# A helical minibinder against an Rrf2-family regulator

A tyrosine stood out at this site. It lay on a helix near the end of the target chain, and both helices of the starting minibinder leaned against its ring. The target was a BadM/Rrf2-family transcriptional regulator from Natranaerobius. Every structure and every effect on binding that follows came from computation, and none was measured.

The target sequence was: MKVSTRSKWALACSLYYAVNYSKEVIPLKTVSKALGISEKYLEQLSIPLKKADILASTRGTQGGYKLKYHPEKITVYQVLSSIEPIHFGEDASDQAGEKELLSVTSEFWDELSQDLIKQLNQITLDDLRNKYYQKSSQGLMYYI

The 64-residue binder started as: SEIAALKRELRAIEEAMERIPAELREMKKSGSMDKAEAQALQQQFLELARQKTSVELRLDELQQ

Here is the predicted structure of the unmutated complex.
């Protein structure tokens, strides 16, 4: 499996909205400043994130967004799969090679992909938000 | 109302979660940090994070 830079930023953007989960809408300009990436790039990410029901836009003053559901209801798989397919195998091609051998390796890649999907579906944005809280408090404790 | 009370509680939780890291920074600067006291503040911070999730879910339930 290949995880693109686009997918990594989509997860970071979604986590930002999870850390700041409230009933308030956050404009992409605020996220752009916090993450250090262009607002135009975030606009491109917001399209698939909205389509996948990760973000919701509200009618209002600056085209802001919020998470559509509580962070506990949104999995990492949902975020990553909104950007790109999650799989290890790349070709279901009509290869002329030995079918039994290639079938075995194809099944192996499919099974590995399904195992990864199961793991990604067990991790929520709330889990990552709690890890962020833990890291923040540990960083302060380390200097004591 | 229950929603208004929960919103007040959520703001109080968030305010406390902002204060605890600041308090830990001040204790380190002053050189007065007791290891046990710092660990208690960290545990309090993480407990507040759990309470935040609970209150958020309750608010979402009531506002559907």
């Amino acid at each position: 499996m290949k995880v693109s830079t686009r997918s990594k930023w989509a997860l970071a953007c979604s986590l930002y909205y999870a850390v700041n989960y409230s009933k308030e809408v956050i404009p992409l300009k605020t996220v752009s400043k916090a993450l250090g990436i262009s607002e135009k790039y975030l606009e491109q990410l917001s399209i698939p994130l909205k389509k996948a029901d990760i973000l919701a836009s509200t009618r209002g003053t600056q085209g802001g967004y919020k998470l559509k559901y509580h962070p506990e209801k949104i999995t990492v798989y949902q975020v990553l799969s909104s950007i790109e397919p999650i799989h290890f195998g790349e070709d279901a091609s009509d290869q002329a090679g030995e079918k039994e051998l290639l079938s075995v390796t194809s099944e192996f890649w499919d099974e590995l992909s399904q195992d990864l999907i199961k793991q990604l579906n067990q991790i929520t944005l709330d889990d990552l938000r709690n890890k962020y809280y833990q890291k923040s408090s540990q960083g302060l404790m380390y200097y004591i | 109302s229950e929603i208004a009370a929960l919103k007040r509680e959520l703001r109080a939780i968030e305010e406390a979660m902002e204060r605890i890291p600041a308090e830990l920074r001040e204790m380190k600067k002053s050189g007065s940090m007791d290891k046990a006291e710092a660990q208690a503040l960290q545990q309090q911070f993480l407990e507040l994070a759990r309470q935040k999730t609970s209150v958020e879910l309750r608010l979402d339930e009531l506002q559907q």

That tyrosine was the target's Y133, flanked by the binder's M17, F45, L46, A49 and K52. To one side, the binder's first helix met the target's L140. To the other, its second helix ran past a polar patch made of the target's Y21, H70, E72, D126 and R129. Each variant was built on the best design so far and compared with it, and all the changes were in the binder.

## The polar patch and the face around Y133

Our first variant combined E56N and D60L, and predicted binding was reduced. The binder's E56 had rested against the target's Y21 and H70, with a hydrogen bond to H70 and a salt bridge to R129, while D60 had hydrogen-bonded to Y21. The variant could not be placed reliably on the target. Asparagine has no charge to offer an arginine and leucine's side chain cannot hydrogen-bond, so either change could have been responsible.

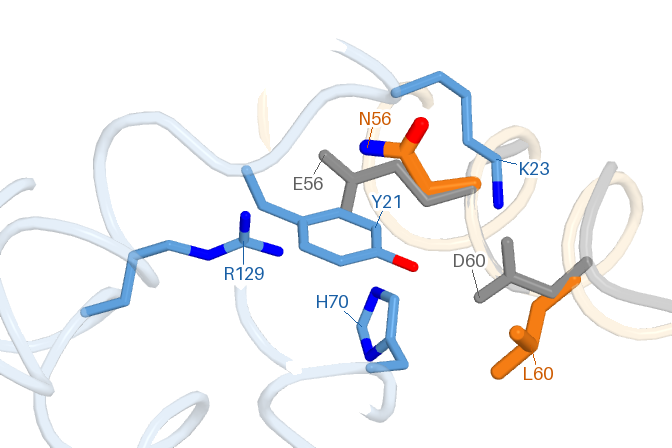
E56N and D60L are laid onto the earlier pose near the target's Y21, K23, H70 and R129, with old side chains gray, new ones orange and target residues blue. These views use one predicted model apiece and draw its polar contacts as dashes; the description keeps to bonds found in a majority of the models.

M33L together with F45H was also expected to reduce affinity. M33, in the binder's loop, had only grazed the target's I144, whereas F45, on the second helix, had lain against Y133 and S137. Again the binding mode was uncertain. A smaller, more polar ring may have covered Y133 less well, although the loop change could not be excluded.

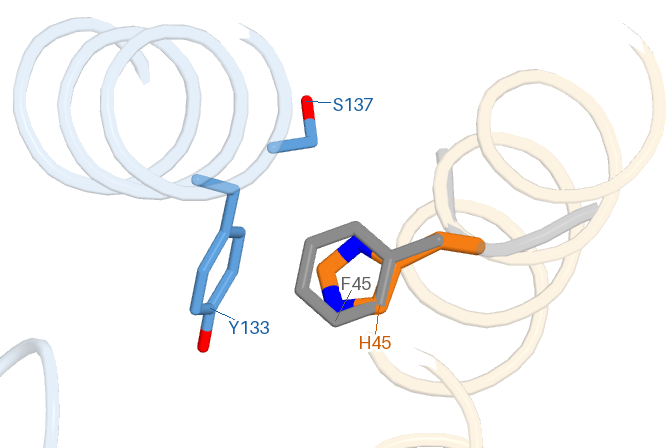
F45H is superimposed on the earlier pose beside the target's Y133 and S137.

With F45M and L46F, predicted binding fell as well. These neighbours had shared the target's Y133, with F45 also reaching S137 and L46 reaching Q134. No dependable arrangement emerged for the new pair. Both positions stayed hydrophobic, which suggested that shape mattered here as well as greasiness.

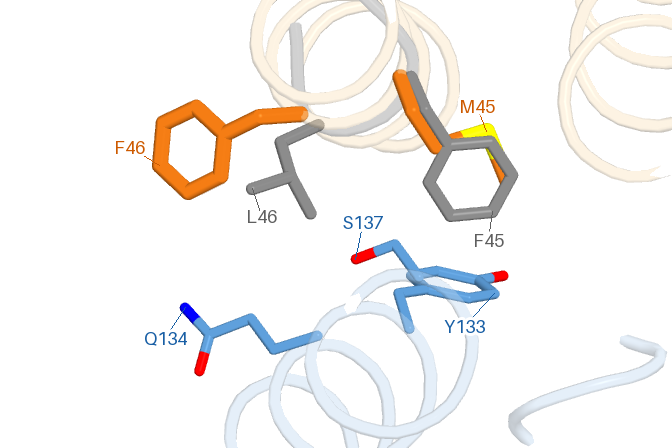
L46F and F45M are overlaid on the earlier pose with the target's Y133, Q134 and S137.

Next came T53H with E56D, which lowered predicted affinity. The binder's T53 had hydrogen-bonded to the target's D126 and R129, one helical turn from E56. The model could not settle on a placement for this variant. A bulkier residue at 53 and a shorter acid at 56 might each have disturbed the network around that arginine.

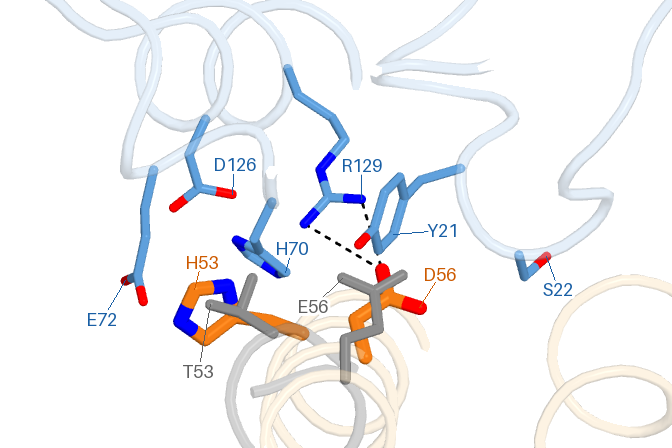
E56D and T53H appear with the target's Y21, S22, H70, E72, D126 and R129.

A38G with T53S improved predicted binding. On the second helix, A38 had sat against the target's M141, and glycine only brushed M141 and I144. Serine at 53 kept the hydrogen bond to D126 but not the one to R129, and the binder's R25 lost touch with L140. These thinner contacts did not explain the gain, and neither change could be credited alone. Both were carried forward in the new best design so far.

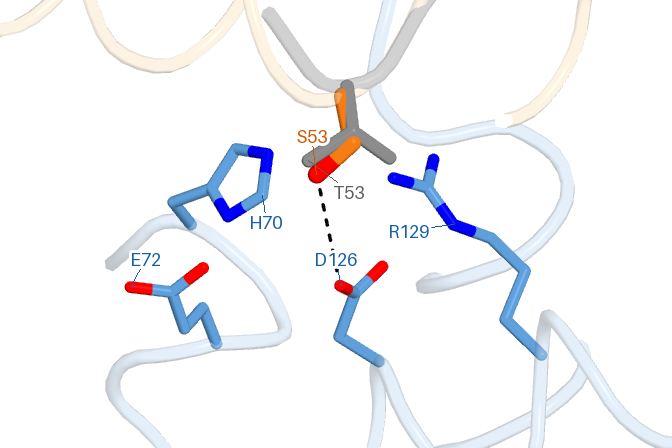
T53S is shown among the target's H70, E72, D126 and R129.

## Along the rim at Y21 and H70

The pair L57D and D60Y was expected to reduce affinity sharply. The binder's L57 had nestled against the target's H70 and E72, and D60 against Y21. With no trustworthy pose, the reason had to be inferred: aspartate would put a negative charge beside E72, and tyrosine would replace a compact hydrogen-bond partner with a large ring.

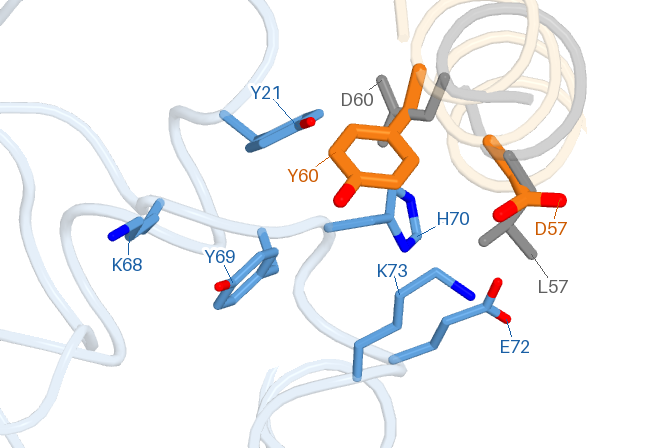
D60Y and L57D are drawn with the target's Y21, K68, Y69, H70, E72 and K73.

E18H left predicted binding essentially unchanged. Neither glutamate nor histidine at this first-helix position made lasting contact with the target. A salt bridge appeared elsewhere, between the binder's D60 and the target's K23, but it brought no evident advantage, and the change was not kept.

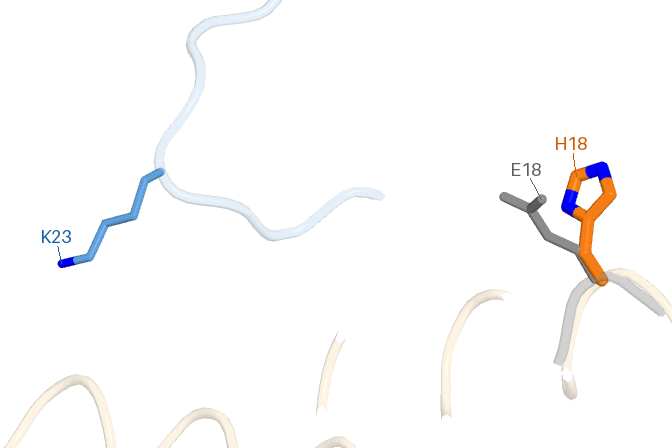
E18H is pictured with the target's K23.

When E56M was combined with L57F, predicted binding dropped steeply. Methionine could not reproduce the glutamate's salt bridge to the target's R129, and phenylalanine asked for more room beside H70 and E72 than leucine had. Both were plausible causes, but the complex was too uncertain to show either.

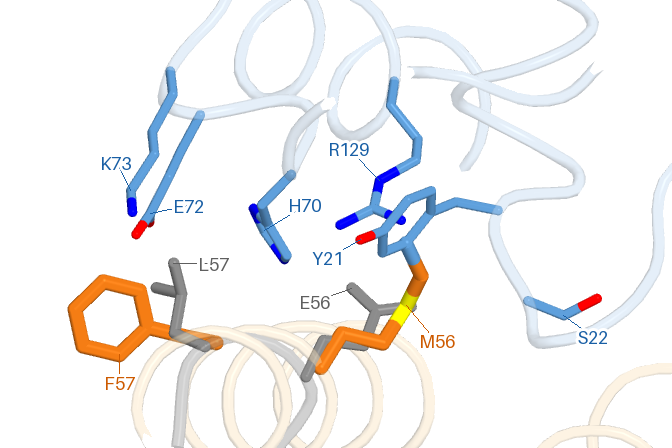
E56M and L57F are seen with the target's Y21, S22, H70, E72, K73 and R129.

E56H on its own also greatly reduced predicted affinity. It gave no convincing binding mode, and this time a single change was responsible. Histidine can form hydrogen bonds, but it carries no negative charge and has a different shape. The glutamate's ability to engage the target's H70 and R129 together was probably what went missing.

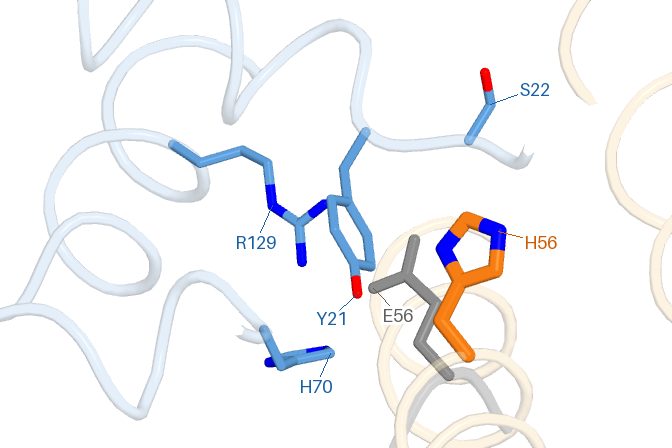
E56H is displayed beside the target's Y21, S22, H70 and R129.

For L10N with L57I, predicted binding was reduced. L10, on the first helix, had skimmed the target's S22, and asparagine made no persistent contact. Isoleucine at 57 still lay against H70 and E72, but the binder's K52 lost its hydrogen bond to Y133. Both new residues generally favor helices less than leucine does, so a subtle shift in the binder was one possible cause.

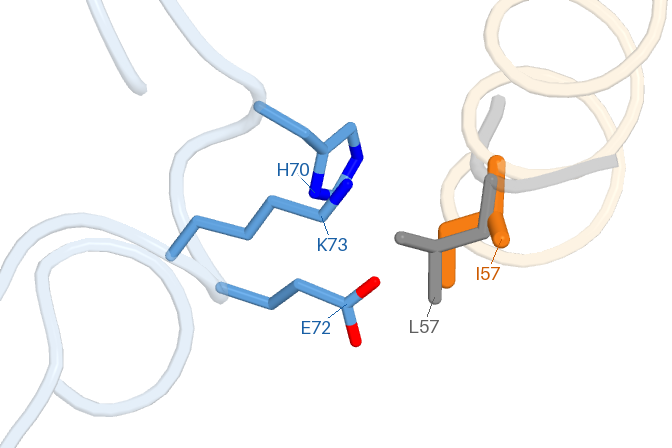
L57I is shown next to the target's H70, E72 and K73.

L46N with L57F brought a large loss of predicted affinity. The binder gave up a hydrophobic side chain against the target's Y133 and Q134 while gaining bulk near H70 and E72, and it could no longer be positioned with confidence. Phenylalanine at 57 had now appeared in two poor variants, though never alone.

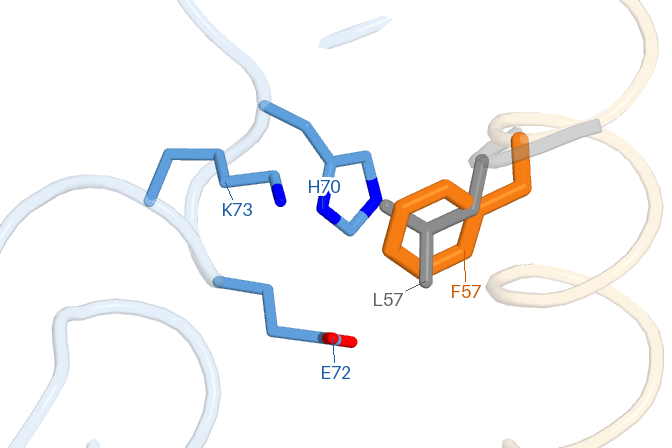
L57F is drawn against the target's H70, E72 and K73.

## The middle of the second helix

A49G was expected to enhance affinity. Alanine had pressed against the target's Y133, while glycine made only glancing contact with Y133 and N130. Farther away, the binder's R25 regained its contact with L140. Glycine usually costs a helix some stability, but removing the methyl group may have let the binder settle more comfortably over the tyrosine. This variant became the best design so far.

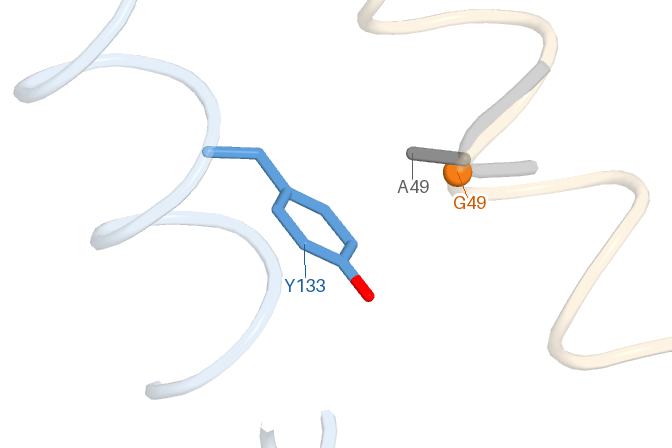
A49G is shown beside the target's Y133.

E56D, now tried alone, strongly reduced predicted binding. Aspartate kept the hydrogen bond to the target's H70, the salt bridge to R129 and the contact with Y21, although it no longer lay snugly against H70. New contacts even appeared, from the binder's P21 to L140, from L24 to I144 and from the S53 backbone to H70. Perhaps an acid shorter by one carbon reached its partners only by pulling the binder into a less favorable position. Keeping the charge was evidently not enough.

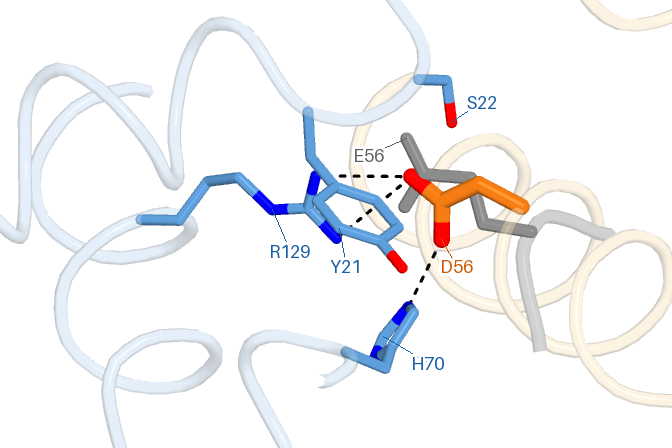
E56D appears with the target's Y21, S22, H70 and R129.

Predicted affinity declined with Q42H and Q63K. The binder's Q42 had hydrogen-bonded to the target's S137 and touched M141. Histidine did both and also lay against S137 and Q138, while the binder's E14 gained a hydrogen bond to S22. Position 63, near the binder's end, stayed clear of the target before and after. The contacts offered no clear reason for the decline.

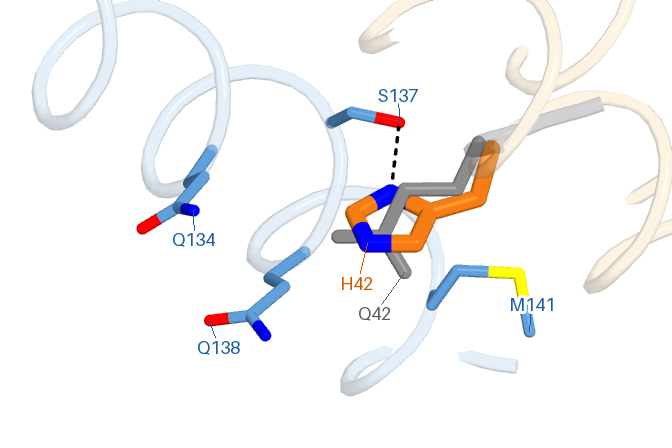
Q42H is pictured among the target's Q134, S137, Q138 and M141.

Pairing Q42H with F45V reduced predicted binding severely. Histidine again hydrogen-bonded to the target's S137, this time resting against Q134 and Q138 instead of M141. Valine still reached Y133 and S137, but the binder's L46 lost contact with Y133. The steeper fall than in the previous variant pointed toward valine, which offers much less surface than an aromatic ring, although it was never tried alone.

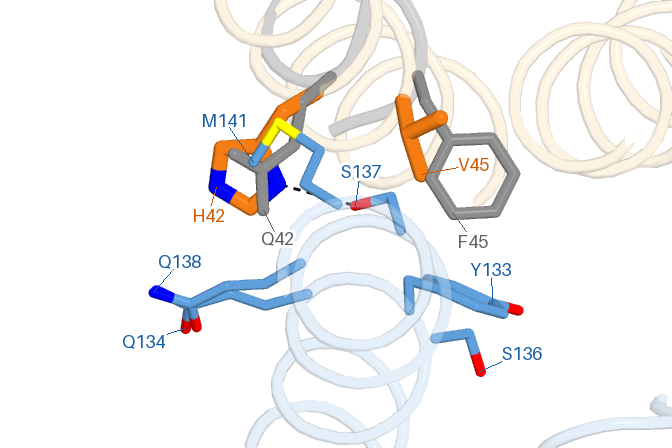
Q42H and F45V are drawn with the target's Y133, Q134, S136, S137, Q138 and M141.

S53Y was expected to weaken affinity greatly. The serine's hydrogen bond to the target's D126 gave way to a ring spread across H70, E72 and D126, with a hydrogen bond to E72. Elsewhere, the binder's L10 and E14 engaged S22, and F45 reached S136. The added contacts did not pay, possibly because the ring crowded a polar spot and covered acidic groups that prefer water.

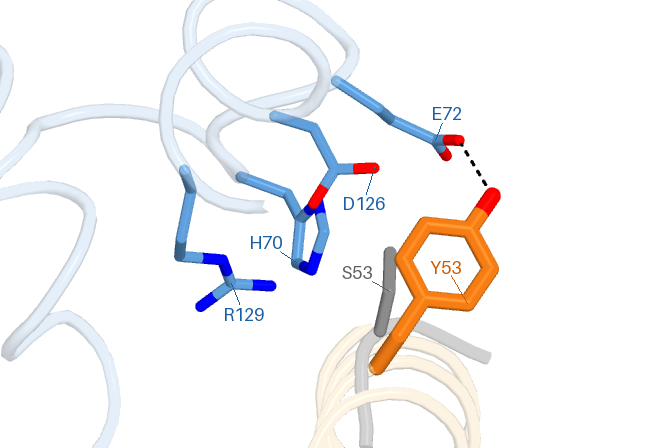
S53Y is seen among the target's H70, E72, D126 and R129.

## Around S137 and the target's tail

With P21L and F45Y, predicted binding was improved. The binder's P21 had only just reached the target's L140, whereas leucine settled against S137. Tyrosine at 45 preserved the contacts with Y133 and S137. The binder's K28 also came to rest on L140, while M33 left I144. Replacing a proline may have regularized the first helix, and tyrosine kept the aromatic ring while adding a polar tip, but their contributions could not be separated. Both entered the best design so far.

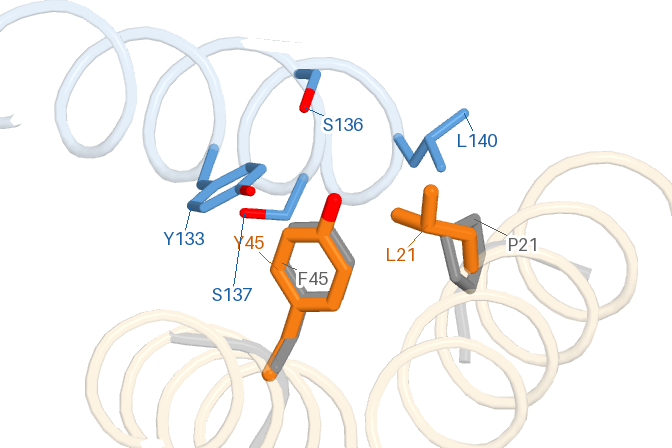
F45Y and P21L are shown with the target's Y133, S136, S137 and L140.

R50K made no appreciable difference to predicted binding. It exchanged one positive side chain for another on the second helix, and neither had a stable contact with the target. Arginine stayed.

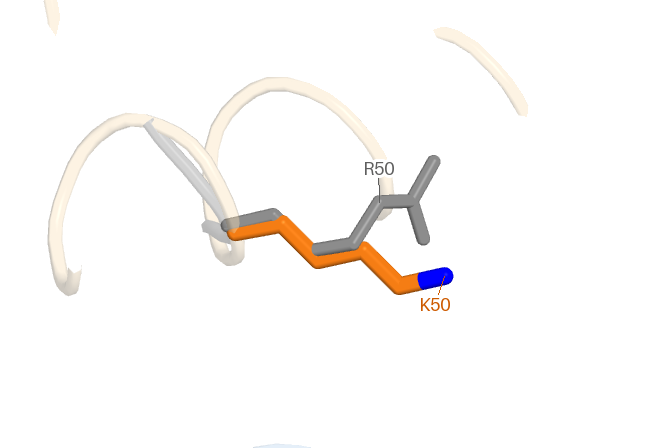
R50K is shown with no target residue close enough to be drawn.

K28D caused a large drop in predicted affinity. On the first helix, the lysine had lain along the target's L140 and hydrogen-bonded to the backbone of G139. The aspartate variant yielded no reliable complex. A short acid would lack both the hydrocarbon stretch to cover a leucine and the amino group to donate that hydrogen bond, which probably accounted for the loss.

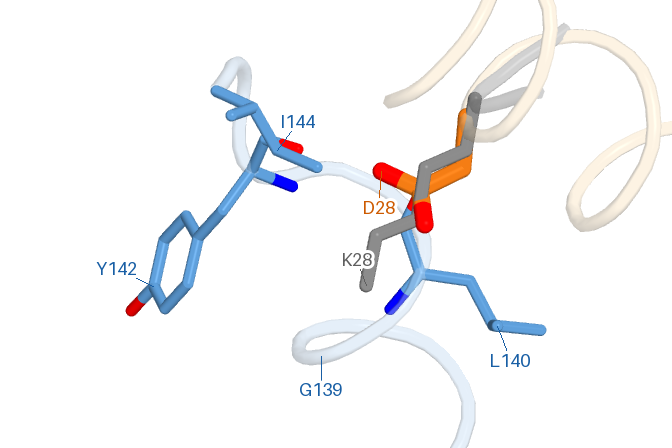
K28D is laid onto the earlier pose near the target's G139, L140, Y142 and I144.

## What this target wanted

The best design overall carried P21L, A38G, F45Y, A49G and T53S. Its predicted binding was much better than that of the starting design, and its interface was modelled with confidence.

Its sequence was: SEIAALKRELRAIEEAMERILAELREMKKSGSMDKAEGQALQQQYLELGRQKSSVELRLDELQQ

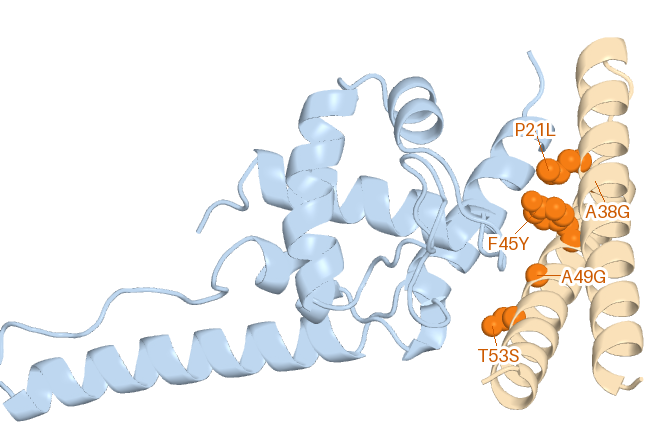
The final complex is shown with the target pale blue, the binder pale orange and the side chains that differ from the start as orange spheres.

Around the target's Y133, the predictions favored a close, uncrowded fit: a six-membered aromatic ring at binder position 45, leucine at 46 and glycine at 49, supported by M17 and a hydrogen bond from K52. Toward the target's tail, they favored a long, positive lysine at 28 for G139 and L140. The best design also set leucine at 21 and glutamine at 42 against S137 and had glycine at 38, though those choices were never isolated.

At the polar patch, the clearest preference was glutamate at binder position 56, with the charge and reach to join the target's H70 and R129. Beside it, the predictions favored a small hydroxyl side chain at 53 for D126 and, on evidence from paired changes only, leucine at 57 and aspartate at 60. They argued against shortening or neutralizing E56, putting a large ring at 53 or placing a short acid at 28. Changes at 18 and 50, away from the contact surface, mattered little, and extra contacts alone were a poor guide to predicted affinity.